The target is an Hpt domain-containing protein from Bacteriovorax.

Target sequence: MEIMKDQQIVYLSRRQAEVAQLKESLAKDDFEFSQVVGHRLKGHGETFGFPQISALGVSLETAAKDRNMEKLKEIVKTLDDMVEENIRLINA

Starting nanobody, numbered sequentially along the chain: EVKLVESGGGLVQPGGSLRLSCAASGSIYLLNAMGWYRQTPGKQRDLVADIKIRGSTNYGDSVKGRFTISRDNTKNTVYLQMNSLKPEDTAVYYCYGEDFDDNKYWGQGTQVTVSS

Structure prediction before any mutation:
């Protein structure tokens, strides 16, 4: 199945907003939000052509279940950088 | 924001056919699932059919074998072919959609009336 470039742009834009929400949730020690987001990323990243986002989703869900704040912050940073880079590449 | 717009409802005789369409309008976004529910006065909305982005389908028991759901992912549009219509199929048919972030969308509904 083919995913259109414009659909990928909207997807990545939604991920930017989601990263901001993740940072906010971690500042409040809210692990449940990270677990939910991780599960969703796992399920849809590859569908939109971003298999590394799916992989980060697996890692995020696991770290959230473990309540591992240090790992969660690392994963969110990696996701943030990855989303930003893919936006640059798709607009190039 | 995503908005669902139904078309194709109307009046048809028993044994007849109708084809419903529902398009997602607004921003260009892909829905994980699209489908149809129907409702008669005083009852809850019942699943008629849904179809996932990868093509898997689910049908309500009363319509299985008579109705066929399909989708065009490039147009973000779902279709319901309704054959062998019966008076008990009379209802308001609502387009339904769910995106990849678990947001749910409903159309305004289109009346289907099966009567002699």
């Amino acid at each position: 199945m083919e995913i259109m470039k414009d659909q990928q742009i909207v997807y990545l834009s939604r991920r930017q907003a989601e990263v901001a929400q993740l940072k906010e949730s971690l500042a409040k020690d809210d692990f449940e939000f990270s677990q939910v987001v991780g599960h969703r990323l796992k399920g849809h990243g590859e569908t939109f052509g971003f298999p590394q986002i799916s992989a980060l989703g697996v890692s995020l869900e696991t770290a959230a279940k473990d309540r591992n704040m240090e790992k969660l912050k690392e994963i969110v940073k990696t996701l943030d950088d990855m989303v930003e880079e893919n936006i640059r590449l798709i607009n190039a | 924001e995503v908005k669902l717009v139904e078309s194709g409802g109307g009046l048809v005789q028993p044994g007849g056919s109708l084809r419903l369409s529902c398009a997602a309008s607004g921003s260009i976004y892909l829905l994980n699932a699209m489908g149809w529910y129907r409702q008669t006065p005083g009852k809850q909305r019942d699943l008629v059919a849904d179809i996932k982005i990868r093509g898997s389908t689910n049908y309500g028991d009363s319509v299985k074998g008579r109705f066929t759901i399909s989708r065009d992912n490039t147009k973000n549009t779902v279709y319901l072919q309704m054959n062998s219509l019966k008076p008990e199929d009379t209802a308001v048919y609502y387009c339904y959609g769910e995106d990849f972030d678990d947001n749910k969308y409903w159309g305004q509904g289109t009346q289907v009336t099966v009567s002699s």

All structures and binding changes described here are computational predictions rather than experimental observations.

## Variant 1: I28S and F100E

With the starting design as the baseline, I28S with F100E raises predicted affinity. In CDR1, Ile28 rests against target Asp6 and Gln7, whereas serine hydrogen-bonds to Asp6. In CDR3, Phe100 lies against target His44, Thr47 and Phe48. Glutamate gives up Thr47, reaches Tyr11 and forms salt bridges with Arg14 and Arg15.

The pose shifts: binder Asp99 and Asp101 lose their bridges to Arg14, while Ser27, Leu30 and Ile53 gain contacts with target Gln7, Ile3 and Thr47, respectively. This comparison cannot divide the credit between the substitutions, and both enter the current lead.

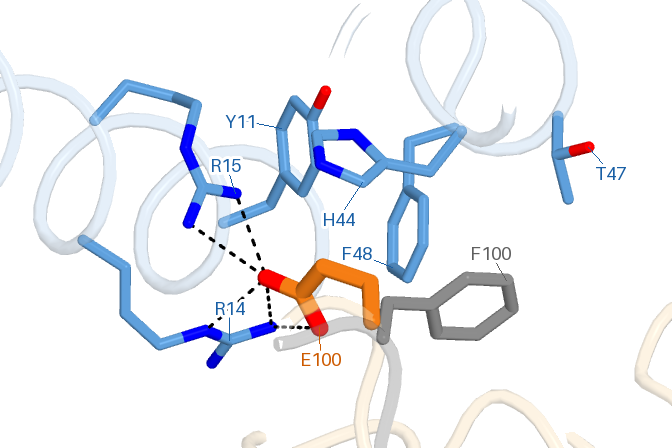
F100E, with the old side chain in gray, the new one in orange, and target Tyr11, Arg14, Arg15, His44, Thr47 and Phe48 in blue. Dashes in these pictures mark polar contacts in a single prediction; a bond that most other predictions lack is treated as absent in the text.

## Variant 2: Y29K and E100P

Relative to the current lead, Y29K with E100P seems to disfavor complex formation in the model. Position 29 in CDR1 trades tyrosine's contact with target Arg14 for a lysine salt bridge to Asp6, and binder Ser28 loses its hold on that aspartate. Pro100 still touches target Tyr11, His44 and Phe48 but has no charge to pair with the arginines. The new bridge apparently cannot repay these losses, and neither substitution is kept.

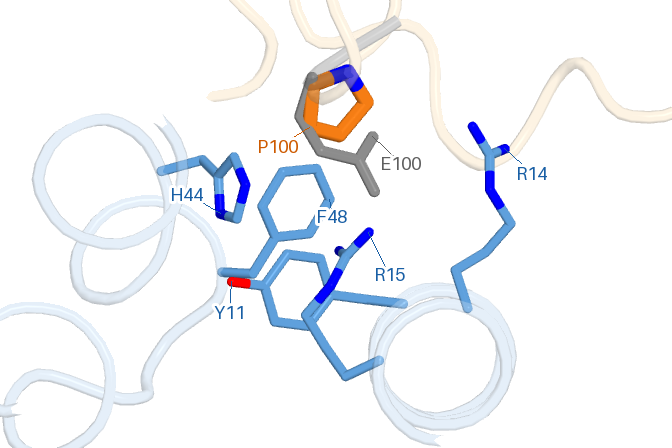
E100P beside target Tyr11, Arg14, Arg15, His44 and Phe48.

## Variant 3: N103K

In this model, N103K appears to leave the binder no better or worse at binding the target. Neither asparagine nor lysine at this CDR3 position makes a lasting target contact, so the added charge probably has little to act on. The lead retains Asn103.

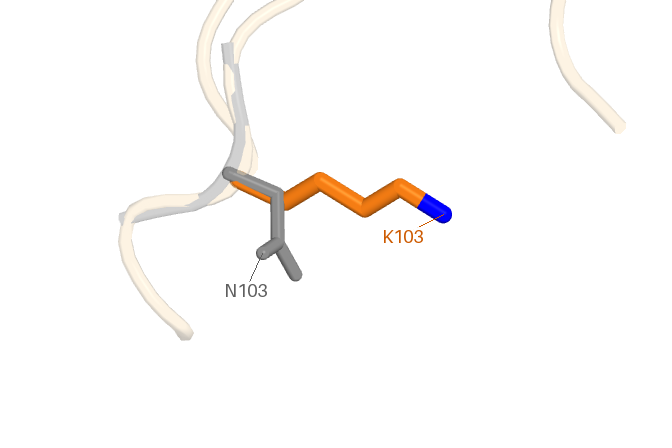
N103K, with no target residue close enough to be drawn.

## Variant 4: S28T and D101R

Against the current lead, S28T with D101R sharply lowers predicted affinity. The model cannot place this variant reliably, so its contacts are unknown. In the lead, Ser28 hydrogen-bonds to target Asp6, and Asp101 in CDR3 pairs with target Arg15 despite the like charge of nearby Glu18. Threonine retains a hydroxyl, whereas arginine reverses the charge facing Arg15. Repulsion is a plausible cause, but the substitutions are not tested separately, and both are dropped.

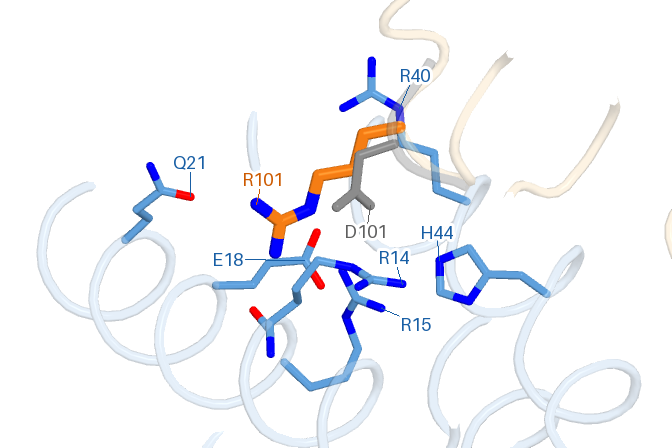
D101R laid onto the earlier design's pose, near target Arg14, Arg15, Glu18, Gln21, Arg40 and His44.

## Variant 5: D101Q

D101Q seems to strongly disfavor the modelled complex, and no dependable pose emerges. Glutamine is polar but neutral, so it would remove both the salt bridge to target Arg15 and any repulsion from Glu18. The result suggests that the attraction matters more, and Asp101 stays.

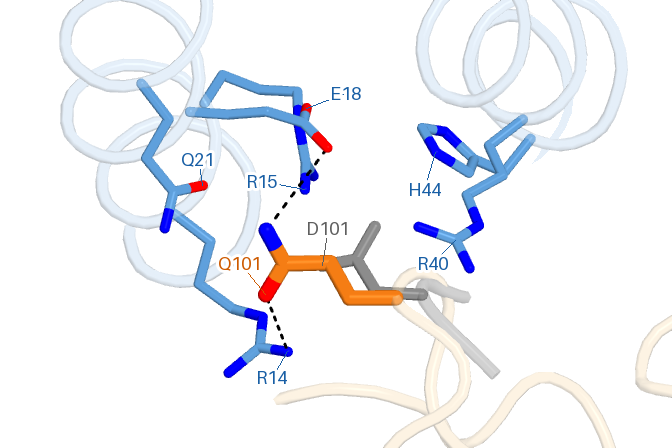
D101Q near target Arg14, Arg15, Glu18, Gln21, Arg40 and His44.

## Variant 6: D101Y

In this model, D101Y appears to leave the binder much worse at binding, with its placement uncertain. An aromatic ring can stack against arginine, but here that possibility does not seem to replace aspartate's charge pairing with target Arg15. The lead is unchanged.

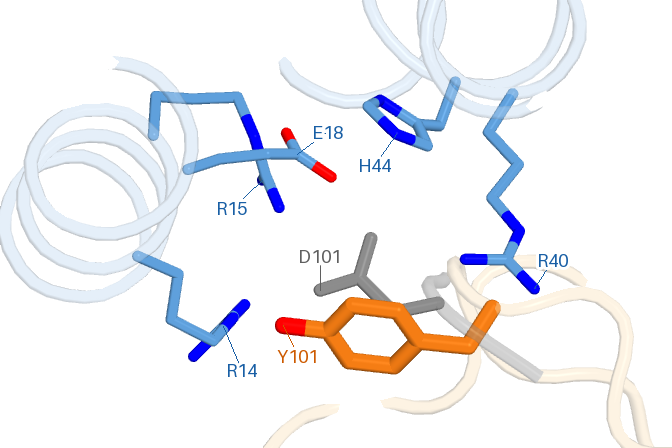
D101Y near target Arg14, Arg15, Glu18, Arg40 and His44.

## Variant 7: D101P

With the current lead as the baseline, D101P greatly lowers predicted affinity and leaves the binding mode unresolved. Proline removes the carboxylate that pairs with target Arg15 and also constrains the loop backbone. Since glutamine and tyrosine fare poorly too, the lost charge is the simpler explanation. Asp101 is retained.

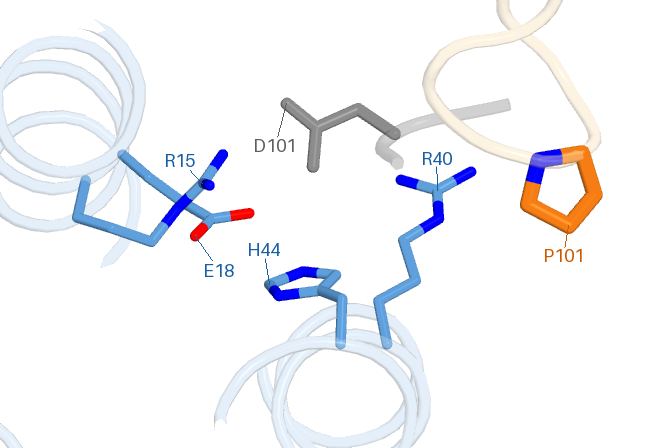
D101P laid onto the earlier design's pose, near target Arg15, Glu18, Arg40 and His44.

## Variant 8: Y29F and D101L

Relative to the current lead, Y29F with D101L is predicted to strongly disfavor complex formation. Again there is no trustworthy pose. Phenylalanine preserves the ring of Tyr29, which lies against target Arg14, while leucine replaces the partner of Arg15 with hydrocarbon. The earlier results cast suspicion on D101L, although Y29F cannot be judged independently. Neither is kept.

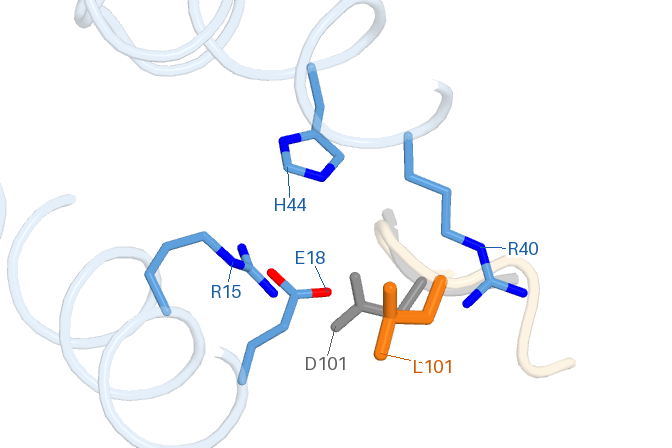
D101L laid onto the earlier design's pose, near target Arg15, Glu18, Arg40 and His44.

## Variant 9: R54T

In this model, R54T appears to leave the binder better at binding the target. Arg54 in CDR2 rests against target Thr47, whereas threonine only grazes Thr47 and Met1. These contacts do not explain the gain. One possibility is that a long, flexible cation costs more to hold here than it contributes. Thr54 joins the lead.

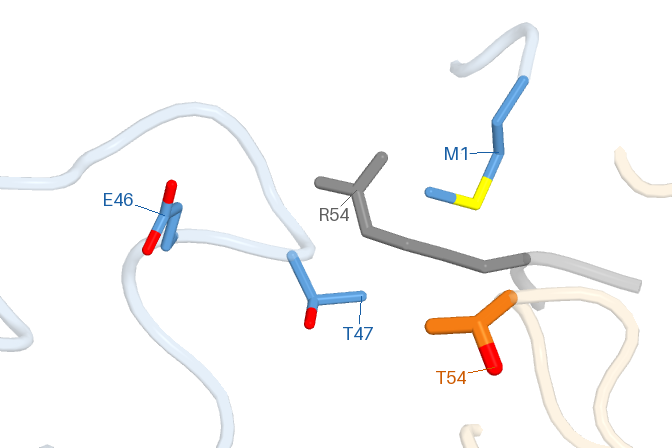
R54T near target Met1, Glu46 and Thr47.

## Variant 10: E100F

Against the current lead, E100F markedly lowers predicted affinity. The restored phenylalanine lies against target His44, Thr47 and Phe48 but loses Tyr11 and the bridges to Arg14 and Arg15. Binder Asp99 regains Arg14, while the contacts that Ser27, Leu30 and Ile53 acquired in variant 1 disappear.

This reversion isolates the value of Glu100, which stays. Glutamate probably suits the site because its methylene groups can lie against the aromatic residues while its carboxylate reaches the arginines.

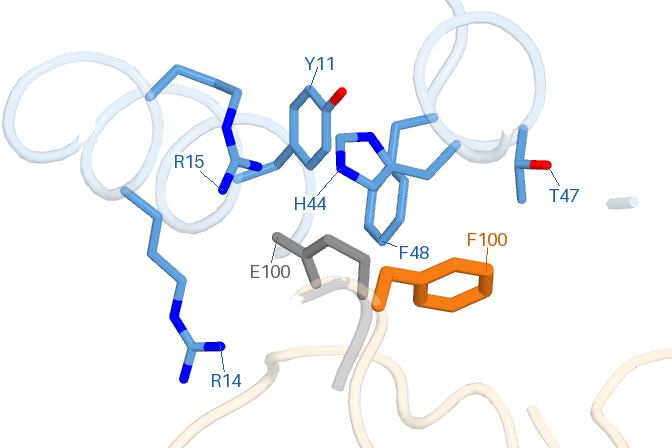
E100F among target Tyr11, Arg14, Arg15, His44, Thr47 and Phe48.

## Variant 11: L30S and I53V

Together, L30S and I53V seem to strongly disfavor the modelled complex, which no longer has a reliable arrangement. In the lead, Leu30 in CDR1 touches target Ile3, Gln7 and Phe48, and Ile53 in CDR2 touches Met1, Ile3, Thr47 and Phe48. Shortening both side chains, and making one polar, probably leaves this largely hydrophobic patch poorly covered. Their separate effects are unknown, and both are discarded.

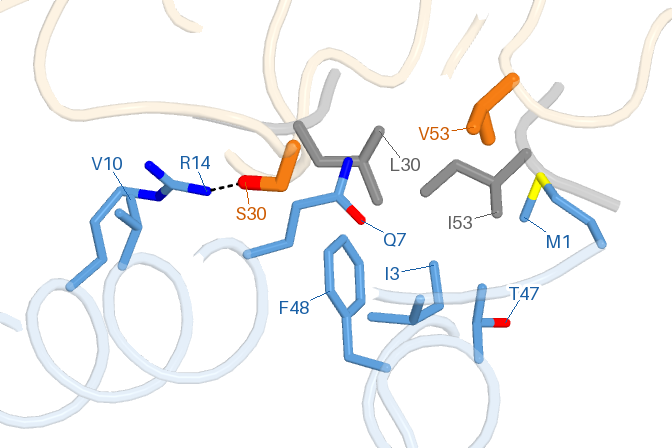
L30S and I53V near target Met1, Ile3, Gln7, Val10, Arg14, Thr47 and Phe48.

## Variant 12: Y29L

In this model, Y29L appears to improve binding. Tyrosine contacts only target Arg14, whereas leucine also nestles against Val10. Binder Asp99 and Asp101 both recover salt bridges to Arg14, and Ser28 gains contact with target Gln7 as the backbone of Ser27 loses its hydrogen bond there. The smaller aliphatic side chain may fit the helix surface while giving the aspartates better access to Arg14. Leu29 is carried forward.

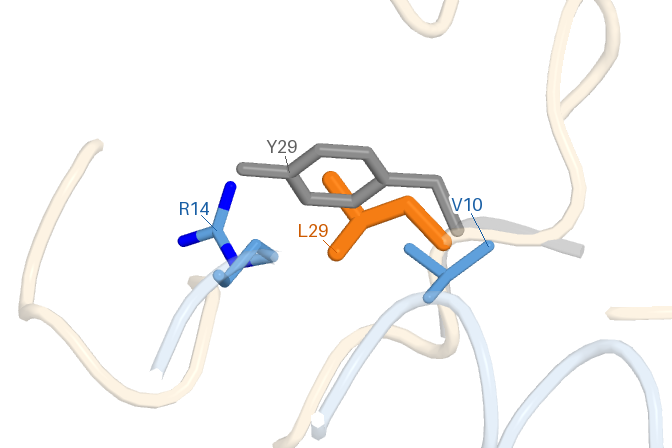
Y29L beside target Val10 and Arg14.

## Variant 13: D99S

With the current lead as the baseline, D99S substantially lowers predicted affinity. Asp99 in CDR3 pairs with target Arg14, but serine makes no persistent contact. CDR1 also rearranges: Ser28 leaves target Asp6 and Gln7 and forms a backbone hydrogen bond to Arg14. The aspartate may therefore help position the neighboring loop as well as supply charge, and it remains in the lead.

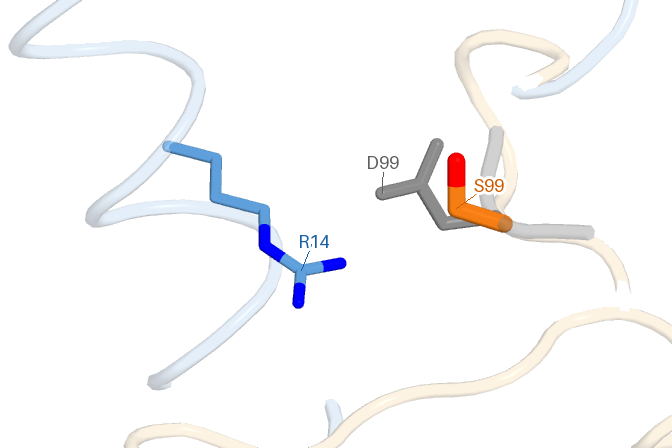
D99S beside target Arg14.

## Variant 14: S28L

Relative to the current lead, S28L seems to leave predicted complex formation essentially unaffected. Leucine still touches target Asp6 but gives up serine's hydrogen bond to it and the contact with Gln7. Meanwhile, binder Ile53 gains target Ile3, and framework Asn73 gains Met1. The hydrogen bond thus appears dispensable, perhaps offset by these contacts. With no clear advantage to leucine, Ser28 stays.

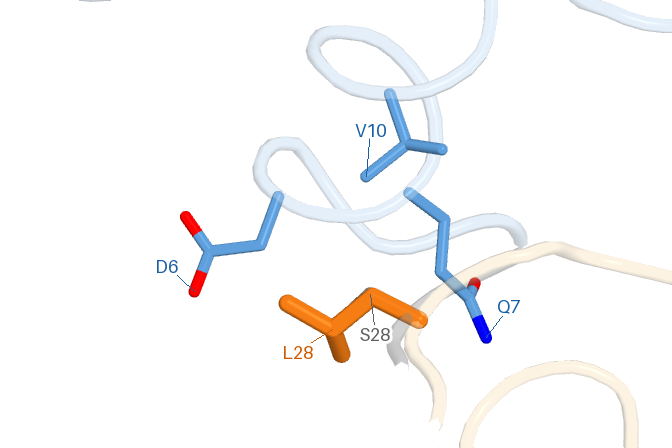
S28L near target Asp6, Gln7 and Val10.

## Variant 15: I53S and E100S

In this model, I53S with E100S appears to leave the binder far worse at binding. Ser53 only brushes target Met1 and Thr47 and loses isoleucine's contact with Phe48. Ser100 retains target Tyr11 and His44, hydrogen-bonding to Arg15 and making a backbone hydrogen bond with His44, but it loses Phe48 and the salt bridges. Reduced nonpolar contact and lost charge could both contribute, and neither substitution is adopted.

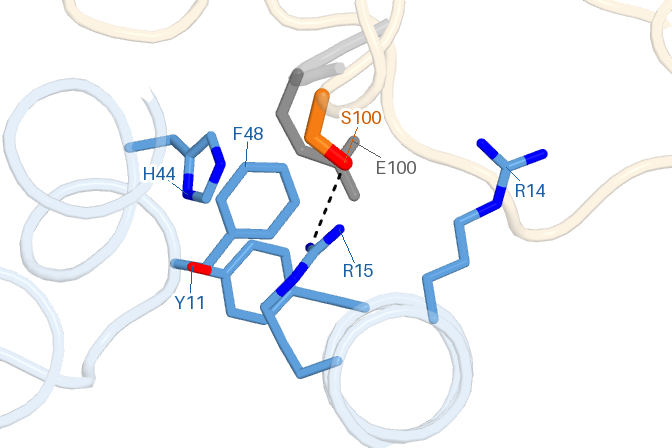
E100S among target Tyr11, Arg14, Arg15, His44 and Phe48.

## Variant 16: D101G

Against the current lead, D101G steeply lowers predicted affinity, and the model finds no convincing placement. Asp101 now bridges both target Arg14 and Arg15, and glycine can pair with neither. Because even the smallest residue fares poorly, crowding is an unlikely common cause of the losses at this position. Every replacement tried lacks the negative charge, and Asp101 stays.

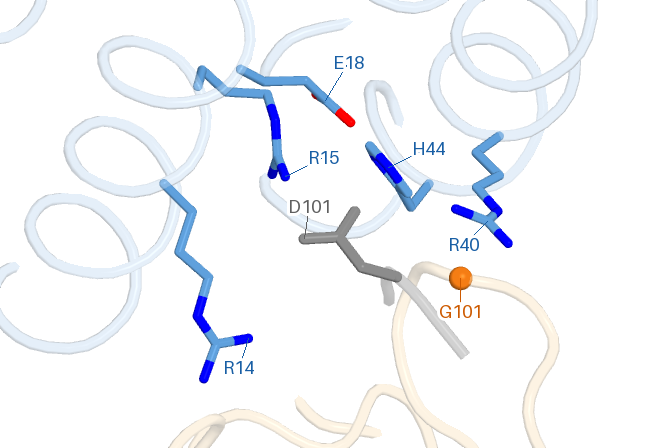
D101G near target Arg14, Arg15, Glu18, Arg40 and His44.

## Variant 17: S28Q

S28Q is predicted to strongly disfavor complex formation relative to the current lead. Glutamine abandons serine's partners, target Asp6 and Gln7, for a hydrogen bond to Ser13 and a backbone hydrogen bond to Arg14. Binder Leu29 loses target Val10 and Arg14, while Leu30 moves from Ile3 toward Tyr11 and Arg14. Size alone is an unlikely cause, since leucine is tolerated at position 28. The new polar partners may instead draw CDR1 out of register along the helix. Ser28 is retained.

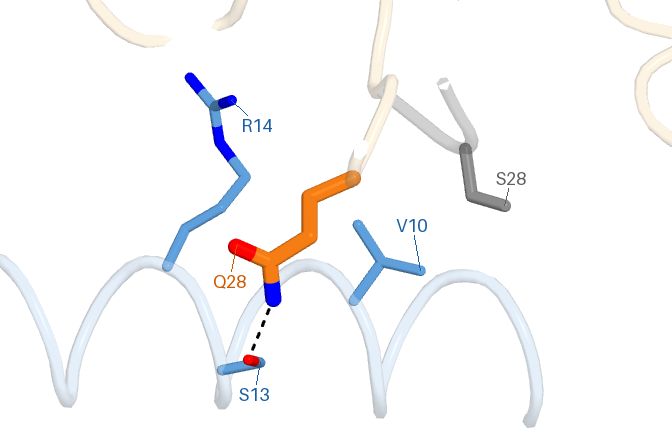
S28Q with the old binder laid onto the new pose, near target Val10, Ser13 and Arg14.

## Variant 18: L30T

In this model, L30T appears to leave the binder much worse at binding the target. Threonine hydrogen-bonds to target Gln7 and still touches Phe48, but loses leucine's contact with Ile3. Binder Leu29 also loses target Val10, and Ile53 loses Phe48. A hydrogen bond seems a poor exchange for leucine's nonpolar reach, and Leu30 stays.

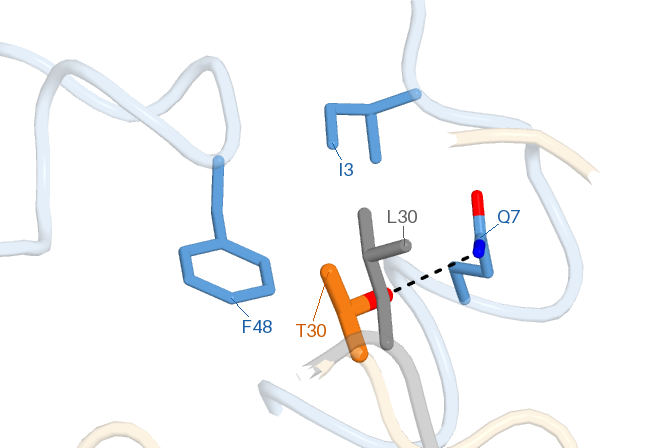
L30T beside target Ile3, Gln7 and Phe48.

## The final design

The best design is variant 12, which carries I28S, Y29L, R54T and F100E. It is predicted to bind far better than the starting nanobody, with a confidently modelled interface.

Final sequence: EVKLVESGGGLVQPGGSLRLSCAASGSSLLLNAMGWYRQTPGKQRDLVADIKITGSTNYGDSVKGRFTISRDNTKNTVYLQMNSLKPEDTAVYYCYGEDEDDNKYWGQGTQVTVSS

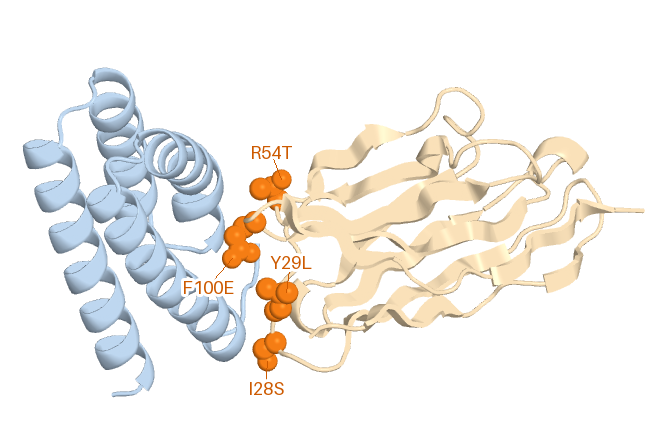
The whole final complex, with the target in pale blue, the binder in pale orange and the side chains that differ from the start as orange spheres.

## What the target wants from a binder

The predictions favor an acidic CDR3. Binder Asp99 pairs with target Arg14, while Glu100 and Asp101 engage both Arg14 and Arg15, and Glu100 also lies against Tyr11, His44 and Phe48. Asp102 pairs with target Arg40, although its importance is untested, as is that of framework Asn73 at target Gln7 and Thr74 at Glu2 and Met4.

They also favor substantial aliphatic side chains in the other loops: Leu29 against target Val10 and Arg14, Leu30 against Ile3, Gln7 and Phe48, and Ile53 against Met1, Thr47 and Phe48. The evidence for Ile53 comes only from paired substitutions. Position 28 accepts serine or leucine beside target Asp6, position 54 does better with threonine than arginine, and position 103 tolerates asparagine or lysine.

The changes to avoid, according to these predictions, are removing negative charge at positions 99 to 101, putting a small polar residue at position 30, and introducing glutamine at position 28. New hydrogen bonds do not appear to compensate for lost salt bridges or disrupted hydrophobic packing on this surface.